# Side-chain swaps in a nanobody against a GST N-terminal domain-containing protein

The starting design is a 126-residue nanobody with no reliably predicted position on its target, a GST N-terminal domain-containing protein. All structures and outcomes here are model predictions, not experimental results.

Target sequence: MESAETQSHVSIYTTPACHFCHMAKDFLKEKNISYTEYNVSEDQNKRAEMIDMTGQMGVPVIKIGDDIIIGFNEEKILELLNR

Starting nanobody: EVQLVESGGGVVQPGGSLRLSCAASGFTFSDYEMYWYRQAAGIERELIASILDDGSTYYVDSVKGRFTISRDNSENTMYLQMNSLRAEDTGLYYCAKDSIPAGPWRYGRLSERFVWGQGTLVTVSS

Modelled complex:
């Protein structure tokens, strides 16, 4: 049975043409970090959710629990996951 | 203390125009990305426009071409010019400040992401 503490879940909001989104996904895979991907060019509800959370339409957006990263920064992702 | 005070709301017929203002104080206005959100009755707040510290703008599709966000850093004021108003534009309009300064990537917590104004009511009815 999983631990009693809530695990942070990694979600990434992307588009197919987004270069930094591909870099972010490659980084997460390389580090064996599980994530859920939302393609905001196809999923109108997730696009609206991303815009509501961030105030802007740029990708990638990376959500780790209550923490939001707009853009891509490897050091910050690791900091949030290792705390 | 950070304060955001919206004004300029009112009642207008469809096709009409309104100009909203957001007077800001308590922070270095020019360093921050700013936003307009709106909330219709029974619906969660939705972003409508944003303006970066460098003046670059973003709009959601439903307002693009009709609304113009702008800022005057010398007056610590953000504006929303609303043209061709429709009944679905009715709602409470909020000014919002990002919790952290603009940059090439940003980090914030959802629960602490924005500082909000009190809102100004826009009613579009025929």
């Amino acid at each position: 049975m999983e631990s009693a503490e809530t695990q942070s879940h990694v979600s990434i909001y992307t588009t197919p043409a987004c270069h930094f989104c591909h870099m972010a996904k490659d980084f997460l895979k390389e580090k064996n970090i599980s994530y859920t991907e939302y393609n905001v060019s196809e999923d109108q509800n997730k696009r609206a959710e991303m815009i509501d959370m961030t105030g802007q339409m740029g990708v990638p957006v990376i959500k780790i629990g209550d923490d939001i990263i707009i853009g891509f920064n490897e050091e910050k992702i690791l900091e949030l996951l290792n705390r | 203390e950070v304060q955001l005070v919206e004004s300029g709301g009112g009642v207008v017929q469809p096709g009409g125009s309104l100009r909203l203002s957001c007077a800001a104080s308590g922070f270095t206005f020019s360093d921050y990305e700013m936003y307009w959100y709106r909330q219709a009755a029974g619906i969660e707040r939705e972003l409508i426009a944003s303006i970066l510290d460098d003046g670059s703008t973003y709009y959601v599709d439903s307002v693009k071409g009709r609304f113009t966000i702008s800022r005057d850093n010398s007056e610590n004021t953000m504006y929303l010019q609303m043209n061709s108003l429709r009944a679905e534009d009715t709602g409470l309009y909020y000014c919002a400040k990002d919790s952290i300064p603009a940059g090439p990537w940003r980090y914030g917590r959802l629960s602490e992401r924005f500082v909000w104004g009190q809102g100004t009511l826009v009613t579009v009815s025929s």

Residues are numbered sequentially along each chain, not by an antibody scheme. Every swap is in the nanobody, and each candidate is built from and compared with the parent, the best design so far.

## Candidate 1

Q: W105F and R109K change two CDR3 residues with no established target contacts. Should I expect them to boost binding?

A: No, expect a decline. The binding position remains uncertain, and the effects of the smaller ring and the different positive side chain cannot be separated here.

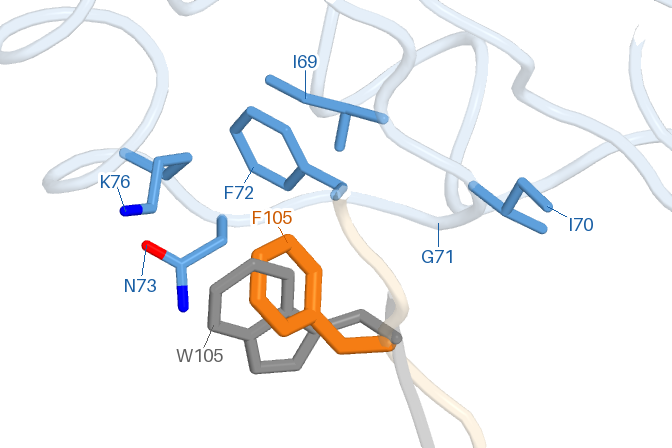
W105F is shown with the old side chain in gray, the new one in orange, and target Ile69 to Asn73 and Lys76 in blue. The close-ups each come from a single predicted structure, whose polar contacts are dashed; the description keeps to bonds found in a majority of the models.

## Candidate 2

Q: R106Y replaces a CDR3 arginine whose partners are unclear. The claim is that this makes a better binder. Agree or disagree?

A: Disagree; it is predicted to bind worse. A positive charge gives way to an aromatic ring, but there is no dependable pose to explain the cost.

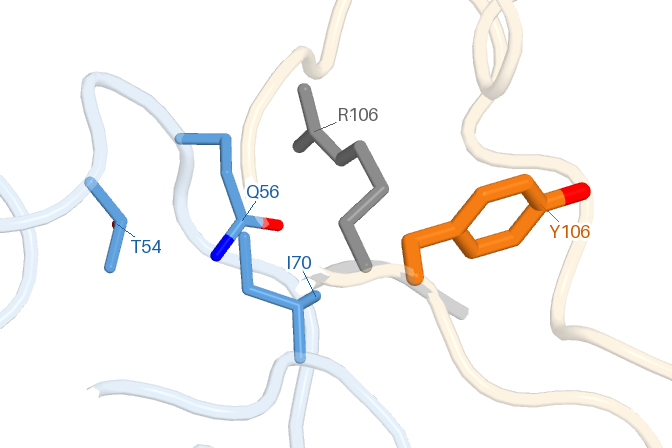
R106Y is shown with target Thr54, Gln56 and Ile70.

## Candidate 3

Q: W105F now comes alone, with the contacts of Trp105 still undefined. Would it raise or lower binding relative to the parent?

A: Lower it, the prediction says. No clear pose emerges, but since both residues are aromatic, tryptophan's larger ring system or its NH may matter.

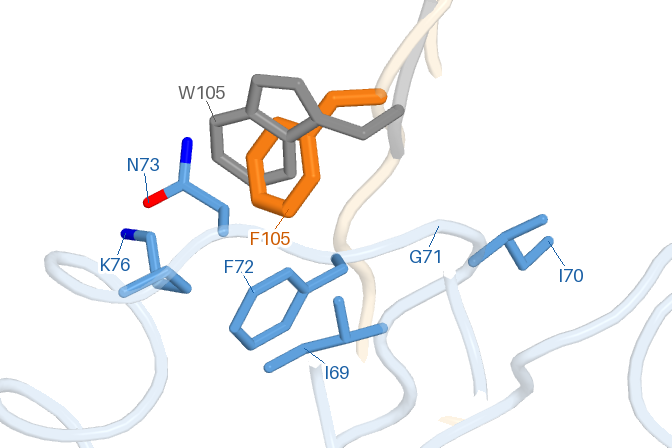
W105F is shown with target Ile69 to Asn73 and Lys76.

## Candidate 4

Q: Y107V shrinks one CDR3 side chain and L110W enlarges another, neither with known partners. Do they improve binding?

A: No, predicted binding is worse. The nanobody still has no settled position, so neither swap can be singled out.

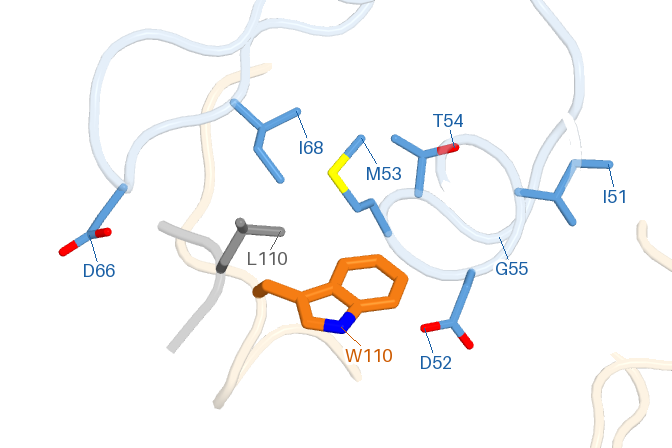
L110W is shown with target Ile51 to Gly55, Asp66 and Ile68.

## Candidate 5

Q: W105E puts an acid in place of Trp105, whose place on the target is unresolved. Should I expect a boost?

A: No, expect a decline. The pose stays uncertain, though this result and W105F together suggest a preference for a large, mostly nonpolar side chain.

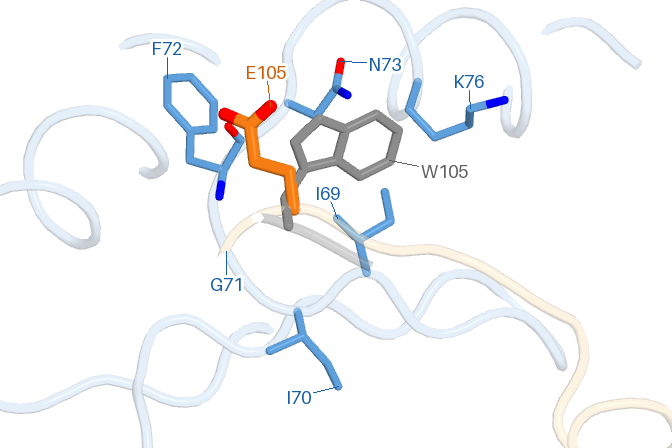
W105E is shown with target Ile69 to Asn73 and Lys76.

## Candidate 6

Q: D53A in CDR2 and G108T in CDR3 replace residues without defined contacts. The claim is that binding improves. Agree or disagree?

A: Agree, it is predicted to bind better, and both swaps carry forward. A definite pose appears, with a backbone-to-backbone hydrogen bond between Thr108 and target Ile68, while Ala53 makes no consistent contact. Threonine may favor an extended backbone more than flexible glycine does, although removing the aspartate's charge could also help.

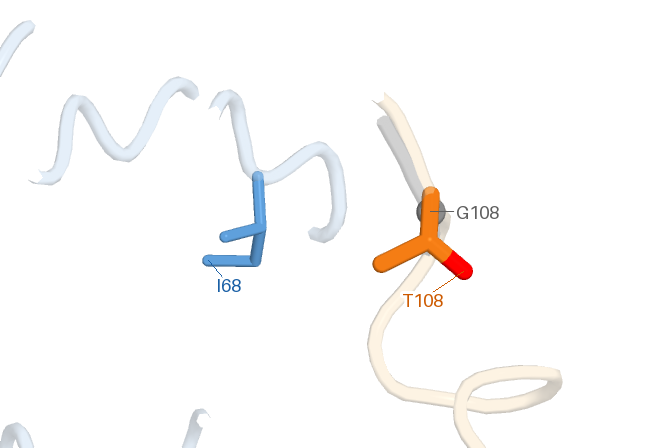
G108T is shown with target Ile68.

## Candidate 7

Q: E33D shortens Glu33 in CDR1, which has no lasting target contact. Would that raise or lower binding?

A: Raise it, by a large predicted margin, making this the new parent. Asp33 hydrogen-bonds to target Gln56, as do the nanobody's Tyr35 and Arg106. Meanwhile, Arg106 stops resting against target Ile70, and Arg109 against target Asp66. The charge is unchanged, so the shorter side chain probably fits this polar patch better.

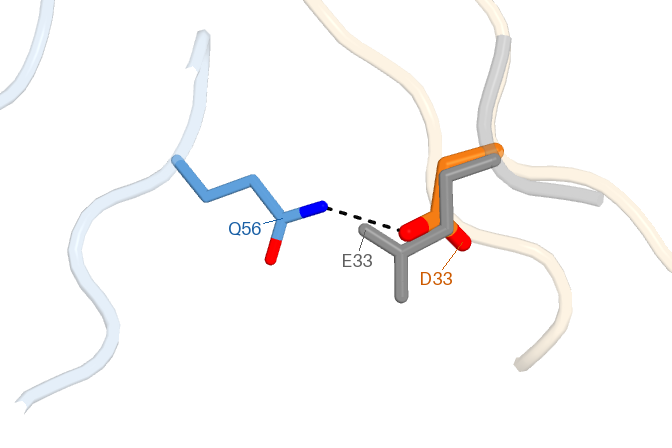
E33D is shown with target Gln56.

## Candidate 8

Q: W105D replaces a ring that now lies against target Gly71, Asn73 and Lys76. Does it improve binding?

A: No, predicted binding is far worse. Asp105 only grazes target Ile70, Gly71 and Phe72. The nanobody's Asp33, Tyr35 and Leu52 lose contacts with target Gln56, while framework Leu47 gains contacts with target Ile51 and Asp52. A small acid probably cannot cover the surface that tryptophan does.

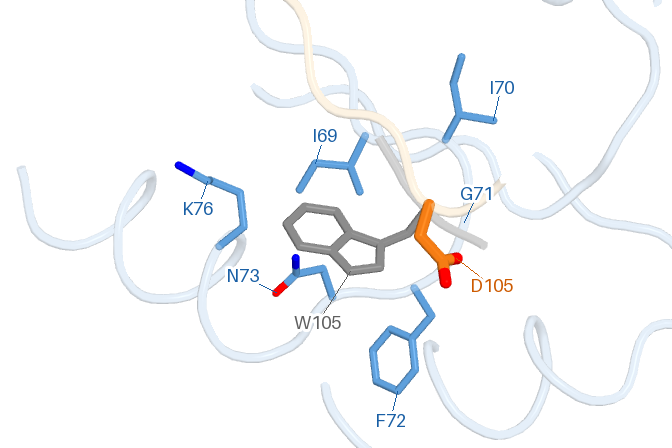
W105D is shown with target Ile69 to Asn73 and Lys76.

## Candidate 9

Q: S111R replaces a CDR3 serine that hydrogen-bonds to target Asp66. Should I expect a boost?

A: No, expect a decline. Despite its opposite charge, Arg111 forms no stable contact with Asp66, perhaps because it is too long. Asp33 and Tyr35 lose their bonds to target Gln56, while Arg113 gains one to the backbone of target Met53.

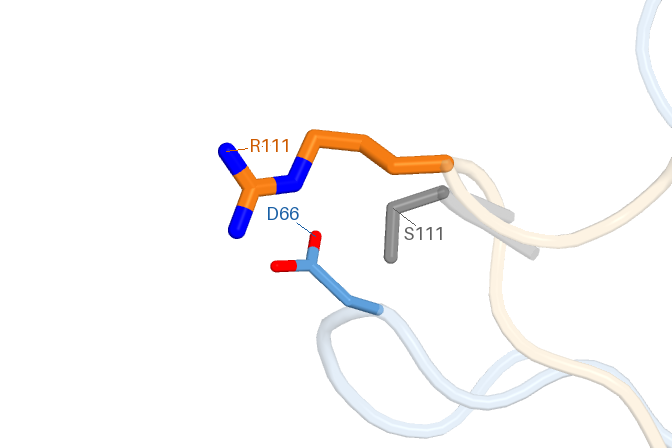
S111R is shown with target Asp66.

## Candidate 10

Q: Y58N replaces a CDR2 tyrosine resting on target Ile51 and Met57. The claim is that this beats the parent. Agree or disagree?

A: Disagree; modelled binding is worse. Asn58 keeps the contact with Met57 but loses Ile51, suggesting that a small polar side chain cannot span this hydrophobic pair.

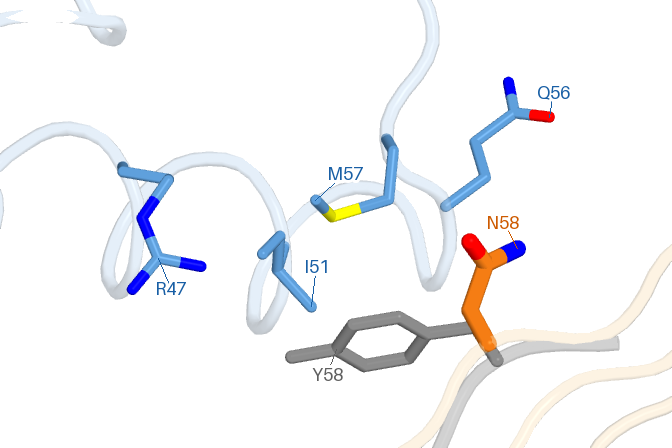
Y58N is shown with target Arg47, Ile51, Gln56 and Met57.

## Candidate 11

Q: S111N puts an amide where serine's hydroxyl bonds to target Asp66. Would that raise or lower binding?

A: Expect it to lower binding. Asn111 finds no regular partner, and Asp33 and Tyr35 lose their bonds to target Gln56, though Leu110 settles against target Asp66. As with arginine, the likely problem is that the bond to Asp66 needs serine's short reach.

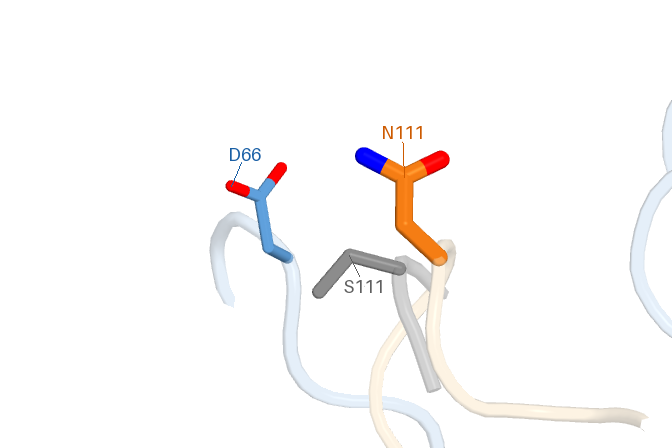
S111N is shown with target Asp66.

## Candidate 12

Q: F114T replaces a CDR3 phenylalanine that just brushes target Thr54. Does it improve binding?

A: No, computed binding falls sharply. Thr114 has no persistent target contact, and Asp33, Tyr35 and Arg106 all lose their bonds to target Gln56. Contacts form instead from Arg106, Leu110 and Arg113 to target Ile70, Asp66 and Met53, respectively. Such broad changes suggest that position 114 helps shape the loop.

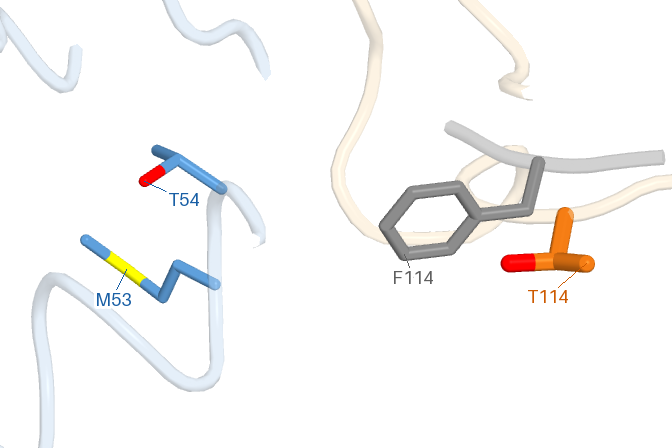
F114T is shown with target Met53 and Thr54.

## Candidate 13

Q: Y58F removes the hydroxyl from the ring lying on target Ile51 and Met57. Should I expect a boost?

A: No, expect essentially no change, and the parent keeps Tyr58. Phe58 holds both contacts, so the ring appears to matter more than the hydroxyl.

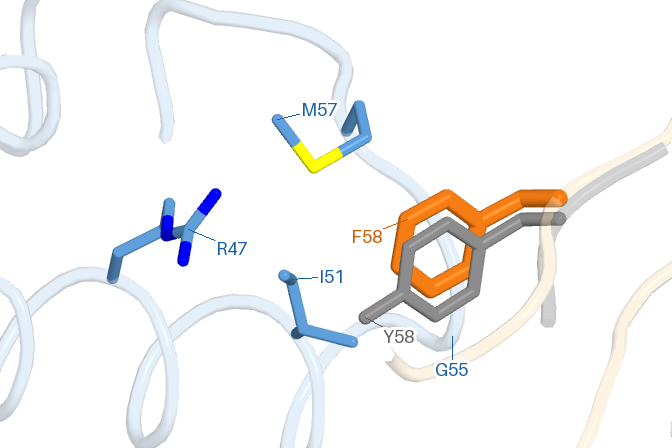
Y58F is shown with target Arg47, Ile51, Gly55 and Met57.

## Candidate 14

Q: D33E lengthens the acid bonded to target Gln56, and R113G removes a CDR3 arginine that lies against target Thr54 and bonds to its backbone. The claim is that the pair improves binding. Agree or disagree?

A: Disagree; it is predicted to bind far worse, and the pose becomes uncertain. D33E undoes a favorable swap and R113G removes a contacting side chain, so both may contribute.

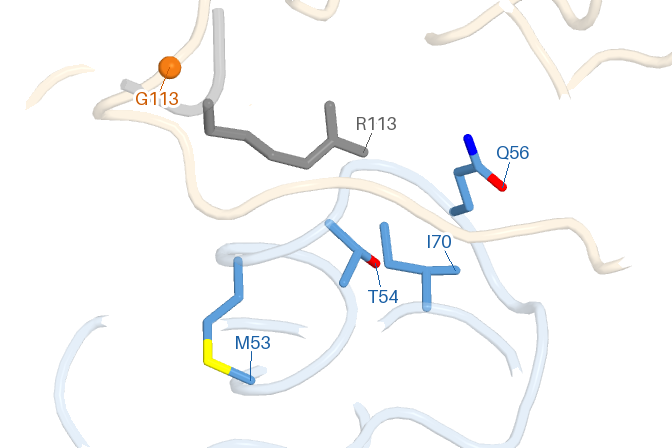
R113G is overlaid on the parent's pose, with target Met53, Thr54, Gln56 and Ile70.

## Candidate 15

Q: I100P and F114L alter CDR3, where Ile100 has no consistent target contact and Phe114 skims target Thr54. Would they raise or lower binding?

A: Lower it greatly, according to the prediction, which no longer places the nanobody reliably. Proline could distort the loop, but this pair alone cannot show which swap is responsible.

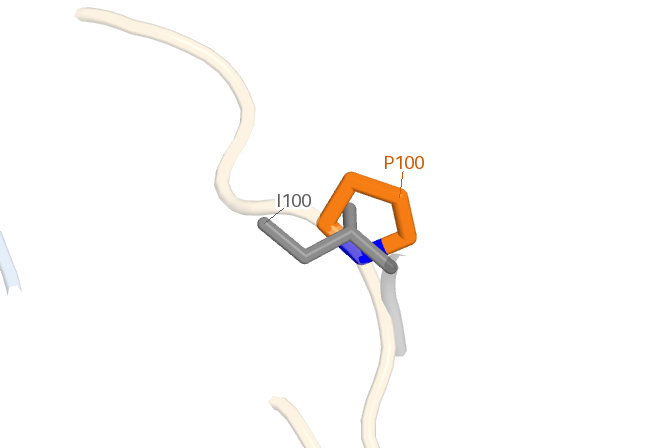
I100P is overlaid on the parent's pose, with no target residue near enough to draw.

## Candidate 16

Q: W105M replaces the ring against target Gly71, Asn73 and Lys76, and S111Y replaces the serine bonded to target Asp66. Do they improve binding?

A: No, predicted binding is far worse, with no dependable pose. Methionine lacks a broad flat face and tyrosine is much bulkier than serine, so either could be at fault.

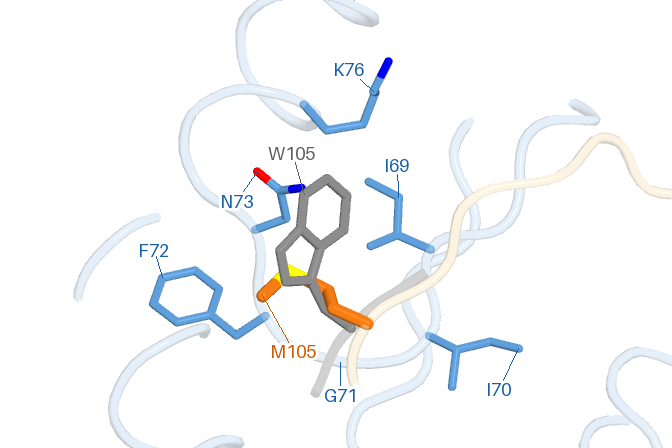
W105M is shown with target Ile69 to Asn73 and Lys76.

## Candidate 17

Q: F114L alone replaces the ring that lightly touches target Thr54. Should I expect a boost?

A: Yes, a boost is predicted, and the swap is kept. Leu114 has no lasting target contact, but Arg113 now lies against target Met53 and bonds to its backbone. Asp33 and Tyr35 lose their bonds to target Gln56, and Leu47 leaves target Gly55.

F114T causes several of the same shifts, so contacts do not fully explain the gain. Leucine may support the loop with hydrophobic bulk that threonine lacks. The result also points to I100P as the problem in candidate 15.

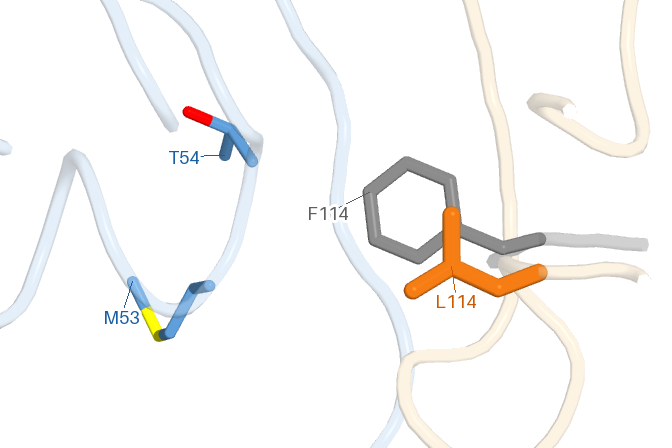
F114L is shown with target Met53 and Thr54.

## Candidate 18

Q: R113S shortens the arginine that rests on target Met53 and Thr54 and bonds to both backbones. The claim is that this binds better. Agree or disagree?

A: Disagree; modelled binding is far worse, and the pose is no longer clear. Serine probably cannot match arginine's reach, packing surface or hydrogen bonding.

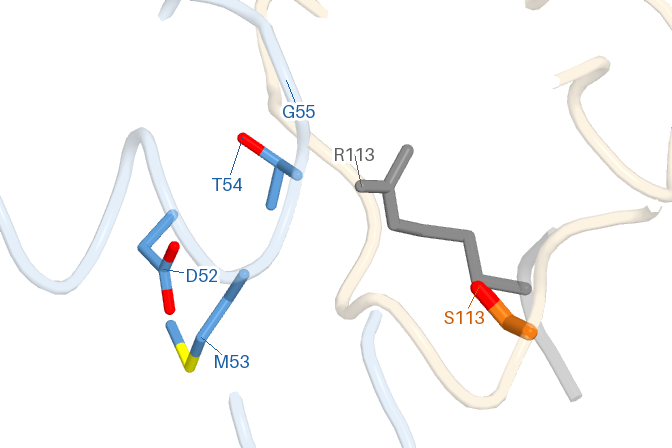
R113S is overlaid on the parent's pose, with target Asp52 to Gly55.

## What this target wants from a binder

The best design is candidate 17, carrying E33D, D53A, G108T and F114L. It has a confidently modelled interface and is predicted to bind far better than the start.

Final nanobody: EVQLVESGGGVVQPGGSLRLSCAASGFTFSDYDMYWYRQAAGIERELIASILADGSTYYVDSVKGRFTISRDNSENTMYLQMNSLRAEDTGLYYCAKDSIPAGPWRYTRLSERLVWGQGTLVTVSS

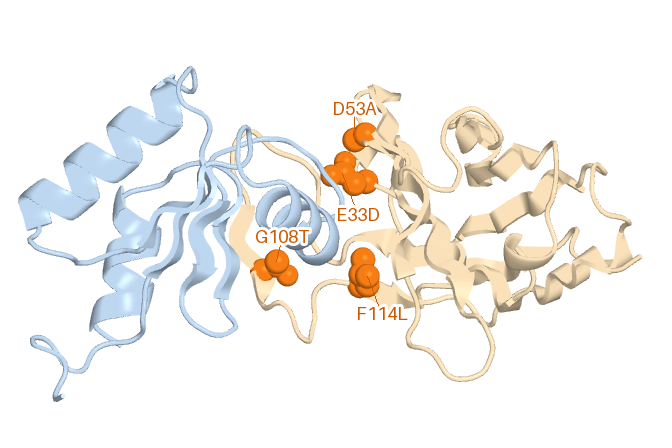
The final complex is shown with the target in pale blue, the nanobody in pale orange, and side chains that differ from the start as orange spheres.

The predictions favor a CDR3 that runs along a target strand, with Arg106, Thr108 and Leu110 pairing backbone to backbone with target Ile70, Ile68 and Asp66. Tyr107 bonds to target Asp67 and leans on the target helix at Lys76 and Leu80. Arg109 forms a salt bridge with target Asp66, though it also sits near the like charge of target Arg83.

Around this stretch, they favor a broad tryptophan at 105, a short serine at 111 for target Asp66, and a long arginine at 113 for target Met53 and Thr54. Leucine is preferred at 114, apparently for an indirect role.

Outside CDR3, position 58 does best with an aromatic ring across target Ile51 and Met57, while the nanobody's Tyr35, Leu47, Ser50 and Leu52 add contacts around target Ile51, Gly55 and Gln56. Aspartate is favored over glutamate at 33, although its bond to Gln56 is absent from the final design.

The predictions argue against shrinking 105 or 113, enlarging 111, placing small polar residues at 58 or 114, and introducing tyrosine at 106 or, probably, proline at 100.